Q: What surface of the target does the binder cover?

A: The target is a PadR N-terminal domain-containing transcription regulator from Candidatus Izimaplasma. The covered surface spans helices, strands and loops, mixing lysines with aromatic side chains. All structures and binding outcomes here are computed, not measured.

Q: The target sequence is: MKQFTKQIKKGLLELVILKLLNDEDLYGYSLIQKVKEKSNNSLDIKDGTLYPILYRLEDSNMIESYWEQIDTTRSKPRKYYKITDNGKTGLNDMLDEYLEISKGINLILNSEVNNNDL

The starting minibinder is: SSEIEIILKKLEDFYKEAAEEGNDNLAGLIAELIKMAKKFVEGDDDLGEDVEFFFFKNKDKMSDEDYKKLKSYPKKLLEEISDLELEEEDQ

A model of the two together, with the target as the first chain:
């Protein structure tokens, strides 16, 4: 049960993170909090999961980053991530692929076997 | 864990190489990163932001080649630990 859940999350977290960055620029901790909040606590990720995703998205030019110090009393600035135009195109492609595959999966999962070997 | 140990060994070899070449500034930077990486392996989950800030403040203190090489080590460690974090806890 848990292993299957982890495999589903691993396959979809790039889509989720890219979607969140399309909505606003976020830094690492705020990304973790947004994933948990917007998924109604169904997705809970850590640095070891988040940062490899961010590195892959940066390496493929789907996101970029910048440093900003919003609170002048804070001694350390935050690294913000921002979706690029290439990232917006990639997000749309990933959403189309997800929706097409999900529709096909749902056709199978919602098909009923007569007698319902329940 | 064996892959993690190999990555840390390569980072320590990079430290020794820099020290042998008399590049004390780079050797010092590598030593700082080794400390951060060991804390992360021991269960400190804050490596990502701390590593990003380390490279932000020290980028101008090393060549582009050394920067890329040094930055590759925490990237590899995070990828290895990521798989372990997704592994089940006993349930």
């Amino acid at each position: 049960m848990k292993q299957f859940t982890k495999q589903i999350k691993k396959g979809l977290l790039e889509l989720v993170i890219l979607k969140l960055l399309n909505d606003e620029d976020l830094y690492g901790y705020s990304l973790i909090q947004k994933v948990k909040e917007k998924s109604n606590n169904s997705l809970d990720i850590k640095d070891g999961t988040l940062y490899p995703i961010l590195y892959r998205l940066e390496d493929s030019n789907m996101i970029e980053s910048y440093w900003e110090q919003i609170d002048t009393t804070r001694s350390k600035p935050r690294k913000y991530y921002k979706i690029t135009d290439n990232g917006k195109t990639g997000l749309n492609d990933m959403l189309d692929e997800y929706l097409e595959i999900s529709k096909g999966i749902n056709l199978i999962l919602n098909s009923e076997v007569n007698n319902n070997d329940l | 864990s064996s892959e993690i140990e190999i990555i840390l060994k390569k980072l320590e070899d990079f430290y020794k190489e820099a020290a042998e070449e008399g590049n004390d500034n780079l050797a010092g930077l590598i030593a700082e990163l080794i400390k951060m990486a060991k804390k992360f392996v021991e269960g400190d989950d804050d490596l990502g932001e701390d590593v990003e800030f380390f490279f932000f403040k020290n980028k101008d203190k090393m060549s582009d080649e050394d920067y890329k090489k040094l930055k590759s080590y925490p990237k590899k460690l995070l990828e290895e630990i990521s798989d372990l974090e997704l592994e089940e806890e006993d349930q």

How do they meet?

A: The binder's third helix lies against target Trp67 and pairs its acids with target Lys76, Arg78 and Lys79. Its fourth runs past target Tyr55, Pro52 and Gly48 toward Lys6 and Lys10.

Q: What comes of giving the binder glutamate in place of Asp45 and alanine in place of Glu65?

A: The modelled interface improves, making this the current lead. The contacts do not explain why: Asp45, in a loop, only grazes target Lys46 and Asp47, and neither new residue touches the target steadily.

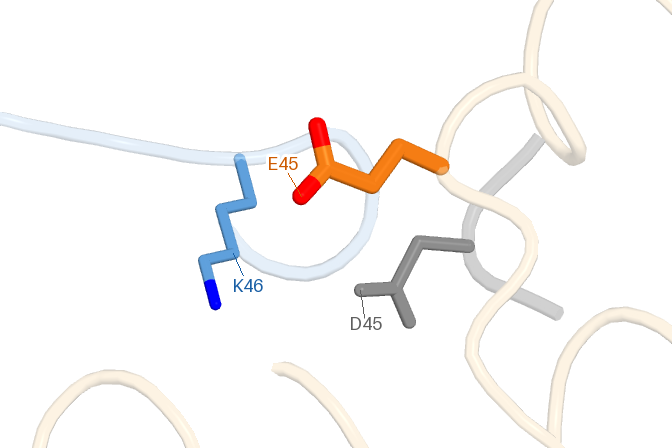
Glutamate in place of Asp45 near target Lys46, with the old side chain gray, the new one orange and target residues blue. The close-ups each come from a single predicted structure, whose polar contacts are dashed; a bond that most other predictions lack is treated as absent in the text.

Q: What about tyrosine in place of Glu79 and glutamate in place of Leu86, in the fourth helix?

A: The pair is predicted to be harmful. Tyrosine still meets target Pro52 but cannot keep the salt bridge to target Arg56. Leucine lay against target Lys6, Lys9 and Lys10, whereas glutamate merely brushes Lys10. The binder shifts, bringing its Leu84 onto that patch. Either loss could be responsible.

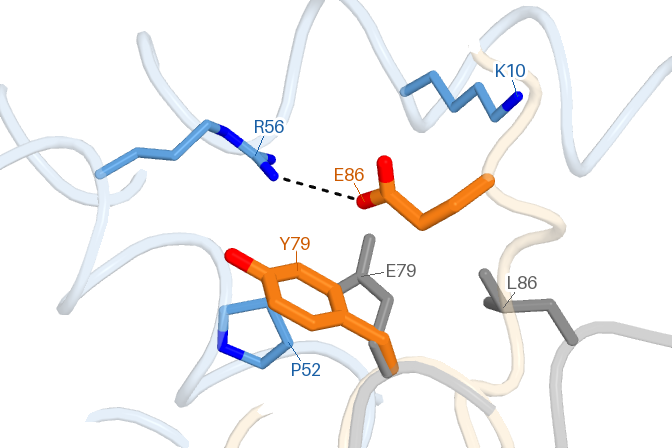
Glutamate in place of Leu86 and tyrosine in place of Glu79 near target Lys10, Pro52 and Arg56, with the old binder laid onto the new pose.

Q: And serine in place of Leu78, in the same helix?

A: The modelled interface deteriorates. Leucine rests on target Pro52 and Tyr55, but serine reaches only the proline. A small polar group probably leaves these rings poorly covered.

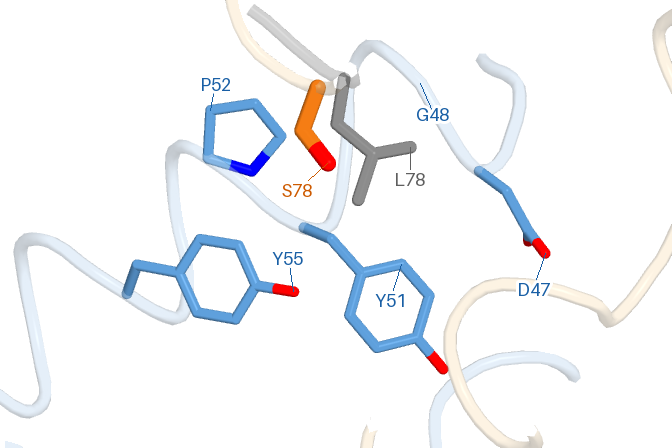
Serine in place of Leu78, beside target Pro52 and Tyr55.

Q: How does the binder fare with leucine in place of Phe40, threonine in place of Ser82 and tyrosine in place of Asp90?

A: The combination is predicted to be harmful, with no clear cause in the contacts. Position 40, in the second helix, loses a faint touch on target Asp47 and Gly48. Threonine keeps serine's hydrogen bond to the target Gly48 backbone, and position 90 still only skims the target's N-terminus.

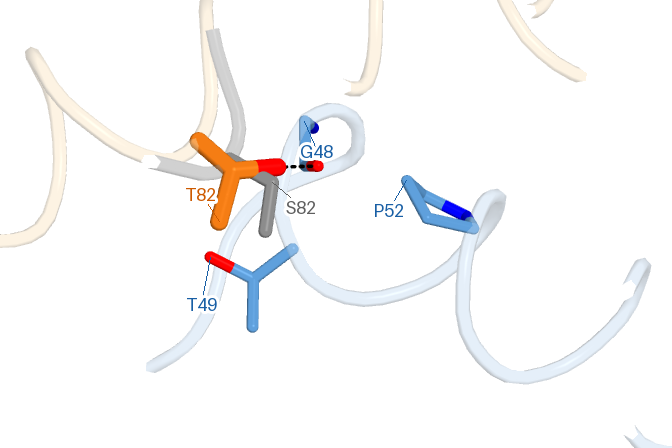
Threonine in place of Ser82, near target Gly48, Thr49 and Pro52.

Q: What does phenylalanine in place of Leu78 do?

A: It is predicted to be helpful, and joins the current lead. The ring keeps leucine's contacts with target Pro52 and Tyr55 and extends to Asp47, Gly48 and Tyr51. A broad nonpolar face seems to fill this site better. Binder Glu49 also gains a hydrogen bond to the target Tyr29 backbone.

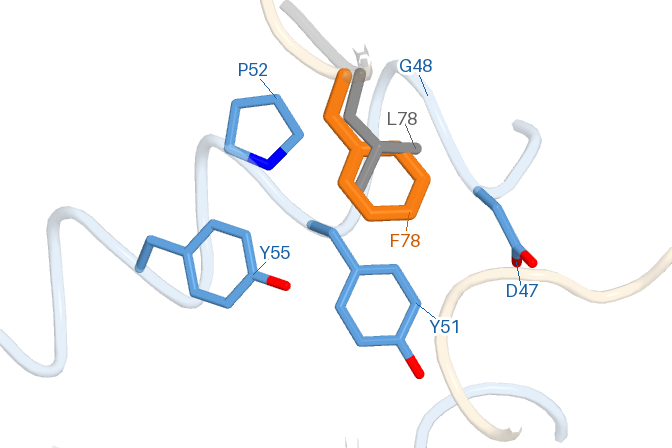
Phenylalanine in place of Leu78, among target Gly48, Tyr51, Pro52 and Tyr55.

Q: What follows from serine in place of Phe78, valine in place of Ile81 and proline in place of Asp83?

A: The modelled interface deteriorates sharply, and the binder can no longer be placed reliably. The trial removes the ring, shortens a side chain that grazed target Gly48, and takes away the acid paired with target Lys10. Proline may also disrupt the fourth helix.

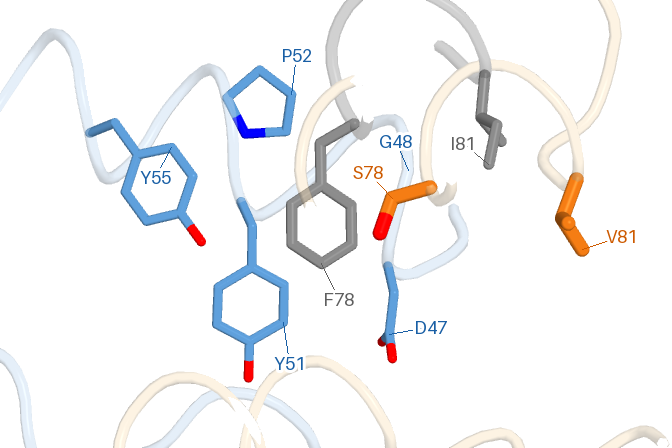
Serine in place of Phe78 and valine in place of Ile81, near target Gly48, Pro52 and Tyr55.

Q: And lysine in place of Phe78, alone?

A: This is predicted to be very harmful, leaving no dependable binding arrangement. Lysine is long, but a flexible, charged chain presumably cannot substitute for a flat ring against target Tyr51, Pro52 and Tyr55.

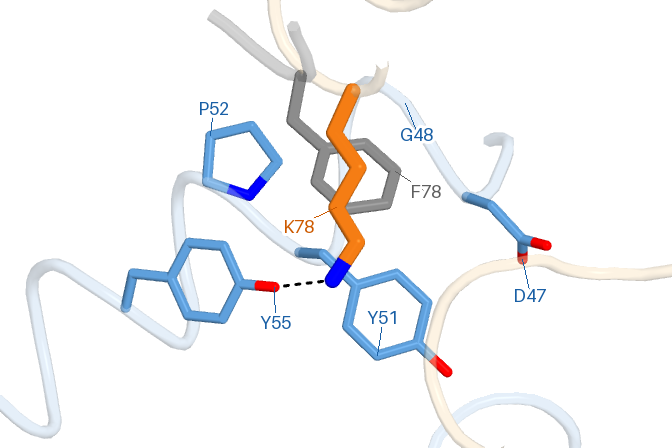
Lysine in place of Phe78, with target Asp47, Tyr51, Pro52 and Tyr55.

Q: Near the binder's C-terminus, what about tyrosine in place of Asp83, glutamine in place of Glu87 and tyrosine in place of Glu89?

A: The modelled interface deteriorates. Asp83 and Glu87 formed salt bridges with target Lys10 and Lys6, which neutral residues cannot do. Tyr83 leans on target Lys6 and Tyr89 brushes target Met1, while binder Glu79 and Glu85 lose contacts too. Stripping acids from beside these lysines is a plausible cause.

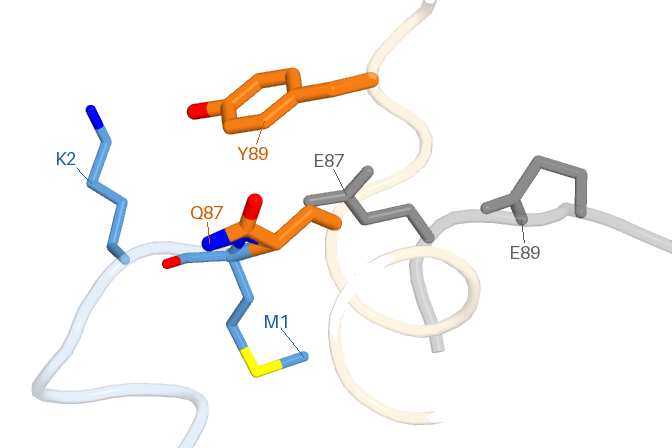
Tyrosine in place of Glu89 and glutamine in place of Glu87 near target Met1 and Lys2, with the old binder laid onto the new pose.

Q: What happens with tryptophan in place of Phe53, proline in place of Phe78 and phenylalanine in place of Leu86?

A: The set is predicted to be severely harmful, and the binder's placement becomes uncertain. All three sites packed on the target, with Phe53, in the third helix, against target Trp67, Lys76 and Pro77. Trading the ring at 78 for helix-breaking proline could suffice, so the other replacements cannot be judged.

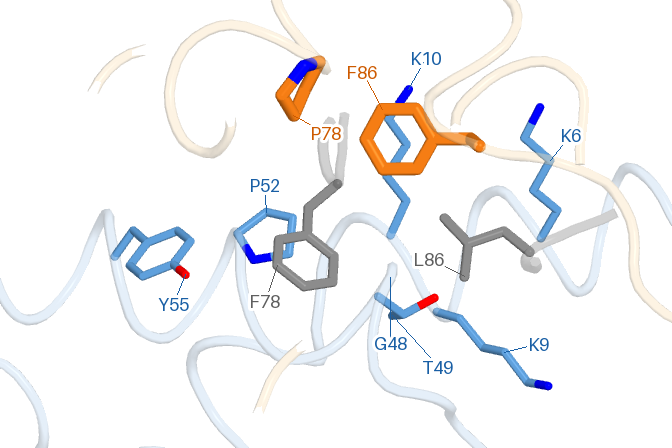
Proline in place of Phe78 and phenylalanine in place of Leu86 near target Lys6, Lys10, Pro52 and Tyr55, with the variant laid onto the earlier pose.

Q: And histidine in place of Phe53, leucine in place of Phe78 and alanine in place of Asp83?

A: The modelled interface deteriorates badly, with no trustworthy arrangement left. Leucine at 78 supported a complex earlier, so a more polar ring beside target Trp67 or the missing acid beside target Lys10 probably adds to the damage.

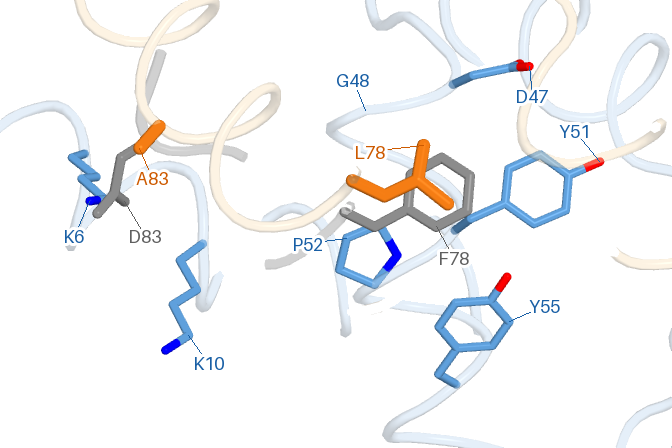
Leucine in place of Phe78 and alanine in place of Asp83, near target Lys10, Pro52 and Tyr55.

Q: What of leucine in place of Glu49, tyrosine in place of Phe56 and phenylalanine in place of Leu86?

A: Together they are predicted to be very harmful. Leu49, in the third helix, meets target Trp67 but gives up glutamate's salt bridge to target Arg78 and hydrogen bond to the target Tyr29 backbone. Tyr56 and Phe86 keep their predecessors' partners, which makes position 49 the likeliest culprit, though it is not isolated.

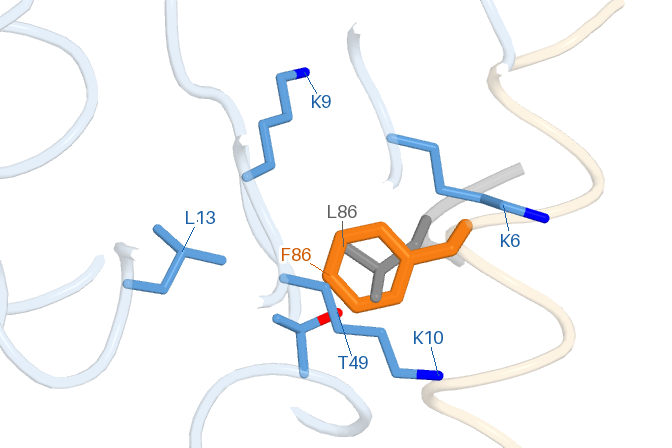
Phenylalanine in place of Leu86, beside target Lys6, Lys10 and Thr49.

Q: Does serine in place of Glu89 matter?

A: It is predicted to be harmless, and the current lead stays. Glutamate had no lasting contact and serine just grazes target Lys9, so little seems at stake.

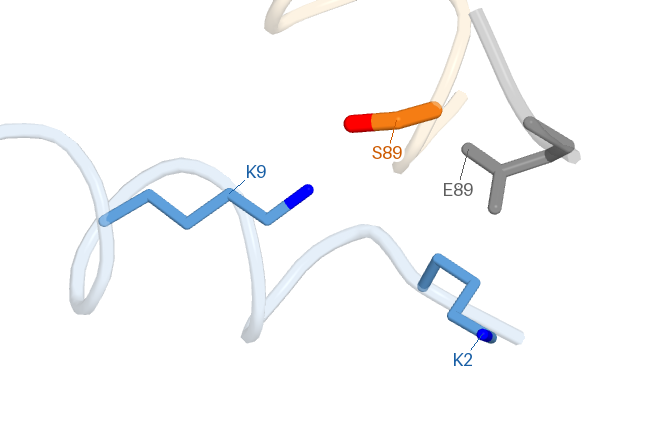
Serine in place of Glu89, near target Lys2 and Lys9.

Q: What if the binder has tyrosine in place of Gly48, valine in place of Glu52 and threonine in place of Glu89?

A: The modelled interface deteriorates greatly, and no convincing complex emerges. In the third helix, the binder's Gly48 made a backbone hydrogen bond to target Asp47, an approach tyrosine might crowd. Valine cannot reproduce Glu52's hydrogen bond to target Tyr55 or salt bridge to target Lys79. Position 89 is a less likely cause, having tolerated serine.

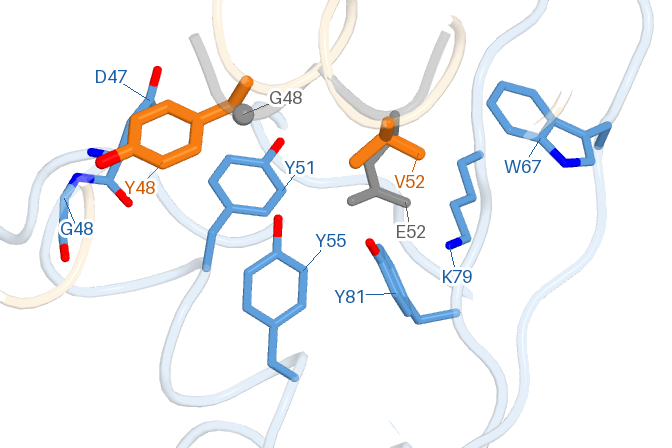
Valine in place of Glu52 and tyrosine in place of Gly48, near target Asp47, Tyr55 and Lys79.

Q: How about threonine in place of Ile7, isoleucine in place of Leu29 and leucine in place of Phe78?

A: This trial is predicted to be strongly harmful. Leucine retreats to target Pro52 and Tyr55, binder Glu79 loses its salt bridge, and binder Glu85 loses hydrogen bonds, although binder Ser82 gains one. Positions 7 and 29, in the first two helices, make no steady target contact but might affect the fold.

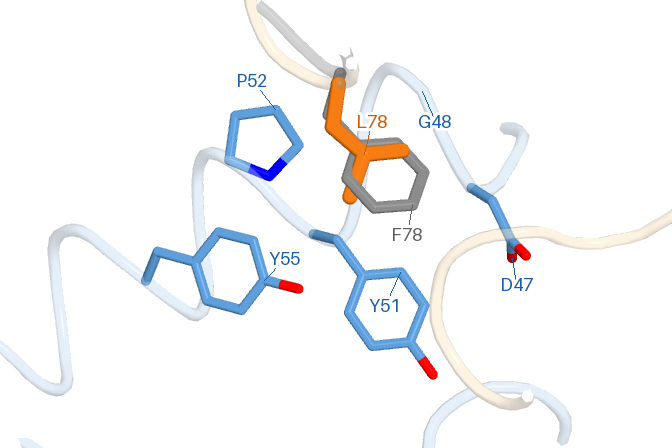
Leucine in place of Phe78, among target Gly48, Tyr51, Pro52 and Tyr55.

Q: What results from glycine in place of Asp46, isoleucine in place of Leu47 and histidine in place of Phe56?

A: The modelled interface improves, and all three enter the current lead. The binder's loop residue Asp46 sat close to target Asp47; glycine removes that like charge and makes a backbone hydrogen bond to it. Ile47 retains leucine's backbone bond to the same residue. His56 still packs against target Trp67 and adds a hydrogen bond. Both the lost repulsion and the new bonds may contribute.

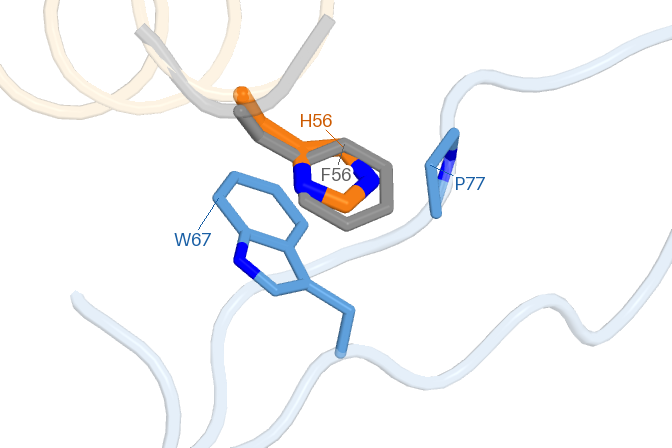
Histidine in place of Phe56, beside target Trp67 and Pro77.

Q: And leucine in place of Phe40, aspartate in place of Glu49 and leucine in place of Ile81?

A: These are predicted to be helpful and become part of the current lead. The shorter Asp49 gives up the salt bridge to target Arg78 but hydrogen-bonds to target Tyr51 and the backbone of target Gly28 and Tyr29. Binder Glu45 now engages Tyr29 too. Leu40 lies on target Asp47 instead of Gly48, which position 81 still only brushes. The polar network is a likely explanation, though no replacement is tested alone.

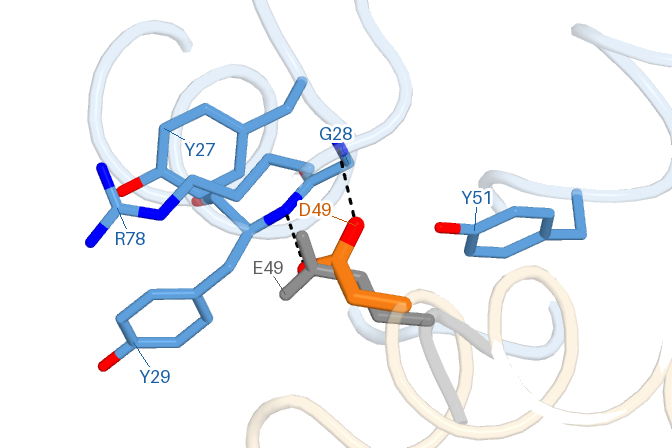
Aspartate in place of Glu49, with target Gly28, Tyr29, Tyr51 and Arg78.

Q: What does arginine in place of Glu85 do in the fourth helix?

A: The modelled interface holds about level, so the current lead is retained. Glutamate's hydrogen bonds to target Gly48 and Thr49 vanish, and Arg85 bonds to target Lys6 through its backbone. New contacts from binder Asp83 and Leu84 may compensate.

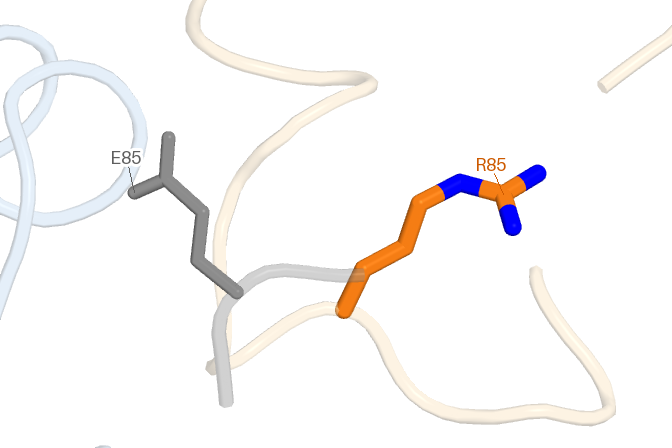
Arginine in place of Glu85, with the old binder laid onto the new pose and no target residue close enough to draw.

Q: And alanine in place of Glu80, glutamine in place of Glu88 and asparagine in place of Asp90?

A: They are predicted to be harmless, and are not carried forward. Position 80 stays clear of the target, Gln88 drops the salt bridge to target Lys46, and Asn90 settles against target Thr5. That bridge appears dispensable or offset.

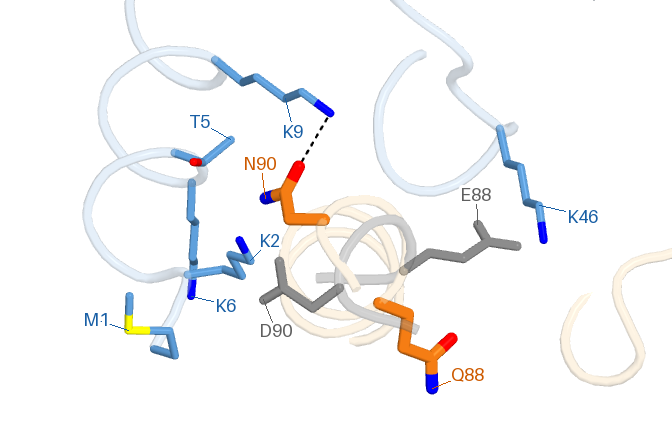
Asparagine in place of Asp90 and glutamine in place of Glu88, near target Lys2, Thr5 and Lys46.

Q: Which design comes out best overall?

A: The one carrying Leu40, Glu45, Gly46, Ile47, Asp49, His56, Ala65, Phe78 and Leu81. Its interface is confidently modelled and predicted to be far better than the starting one.

Its sequence is: SSEIEIILKKLEDFYKEAAEEGNDNLAGLIAELIKMAKKLVEGDEGIGDDVEFFFHKNKDKMSDADYKKLKSYPKKLFEELSDLELEEEDQ

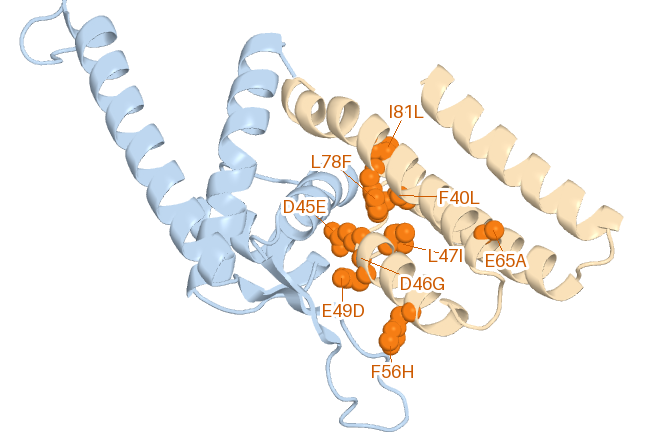
The whole final complex, with the target pale blue, the binder pale orange and side chains that differ from the start as orange spheres.

Q: What does this target want from a binder?

A: Most clearly, the predictions favor phenylalanine at binder position 78, covering target Gly48, Tyr51, Pro52 and Tyr55. Leucine does less well, and serine or lysine is best avoided.

On evidence from combined replacements, they favor a short acid at binder position 49 for target Gly28, Tyr29 and Tyr51, and Glu52 for target Tyr55 and Lys79. Binder Phe53 and His56 supply rings for target Trp67, while glycines at 46 and 48 suit the close approach to target Asp47. Along the fourth helix, the predictions lean toward nonpolar Leu86 and acids at 79, 83 and 87 facing the target's basic residues; positions 80, 85 and 88 to 90 look more forgiving. They argue against prolines in that helix, an acid at 46, and nonpolar side chains at 49 or 52.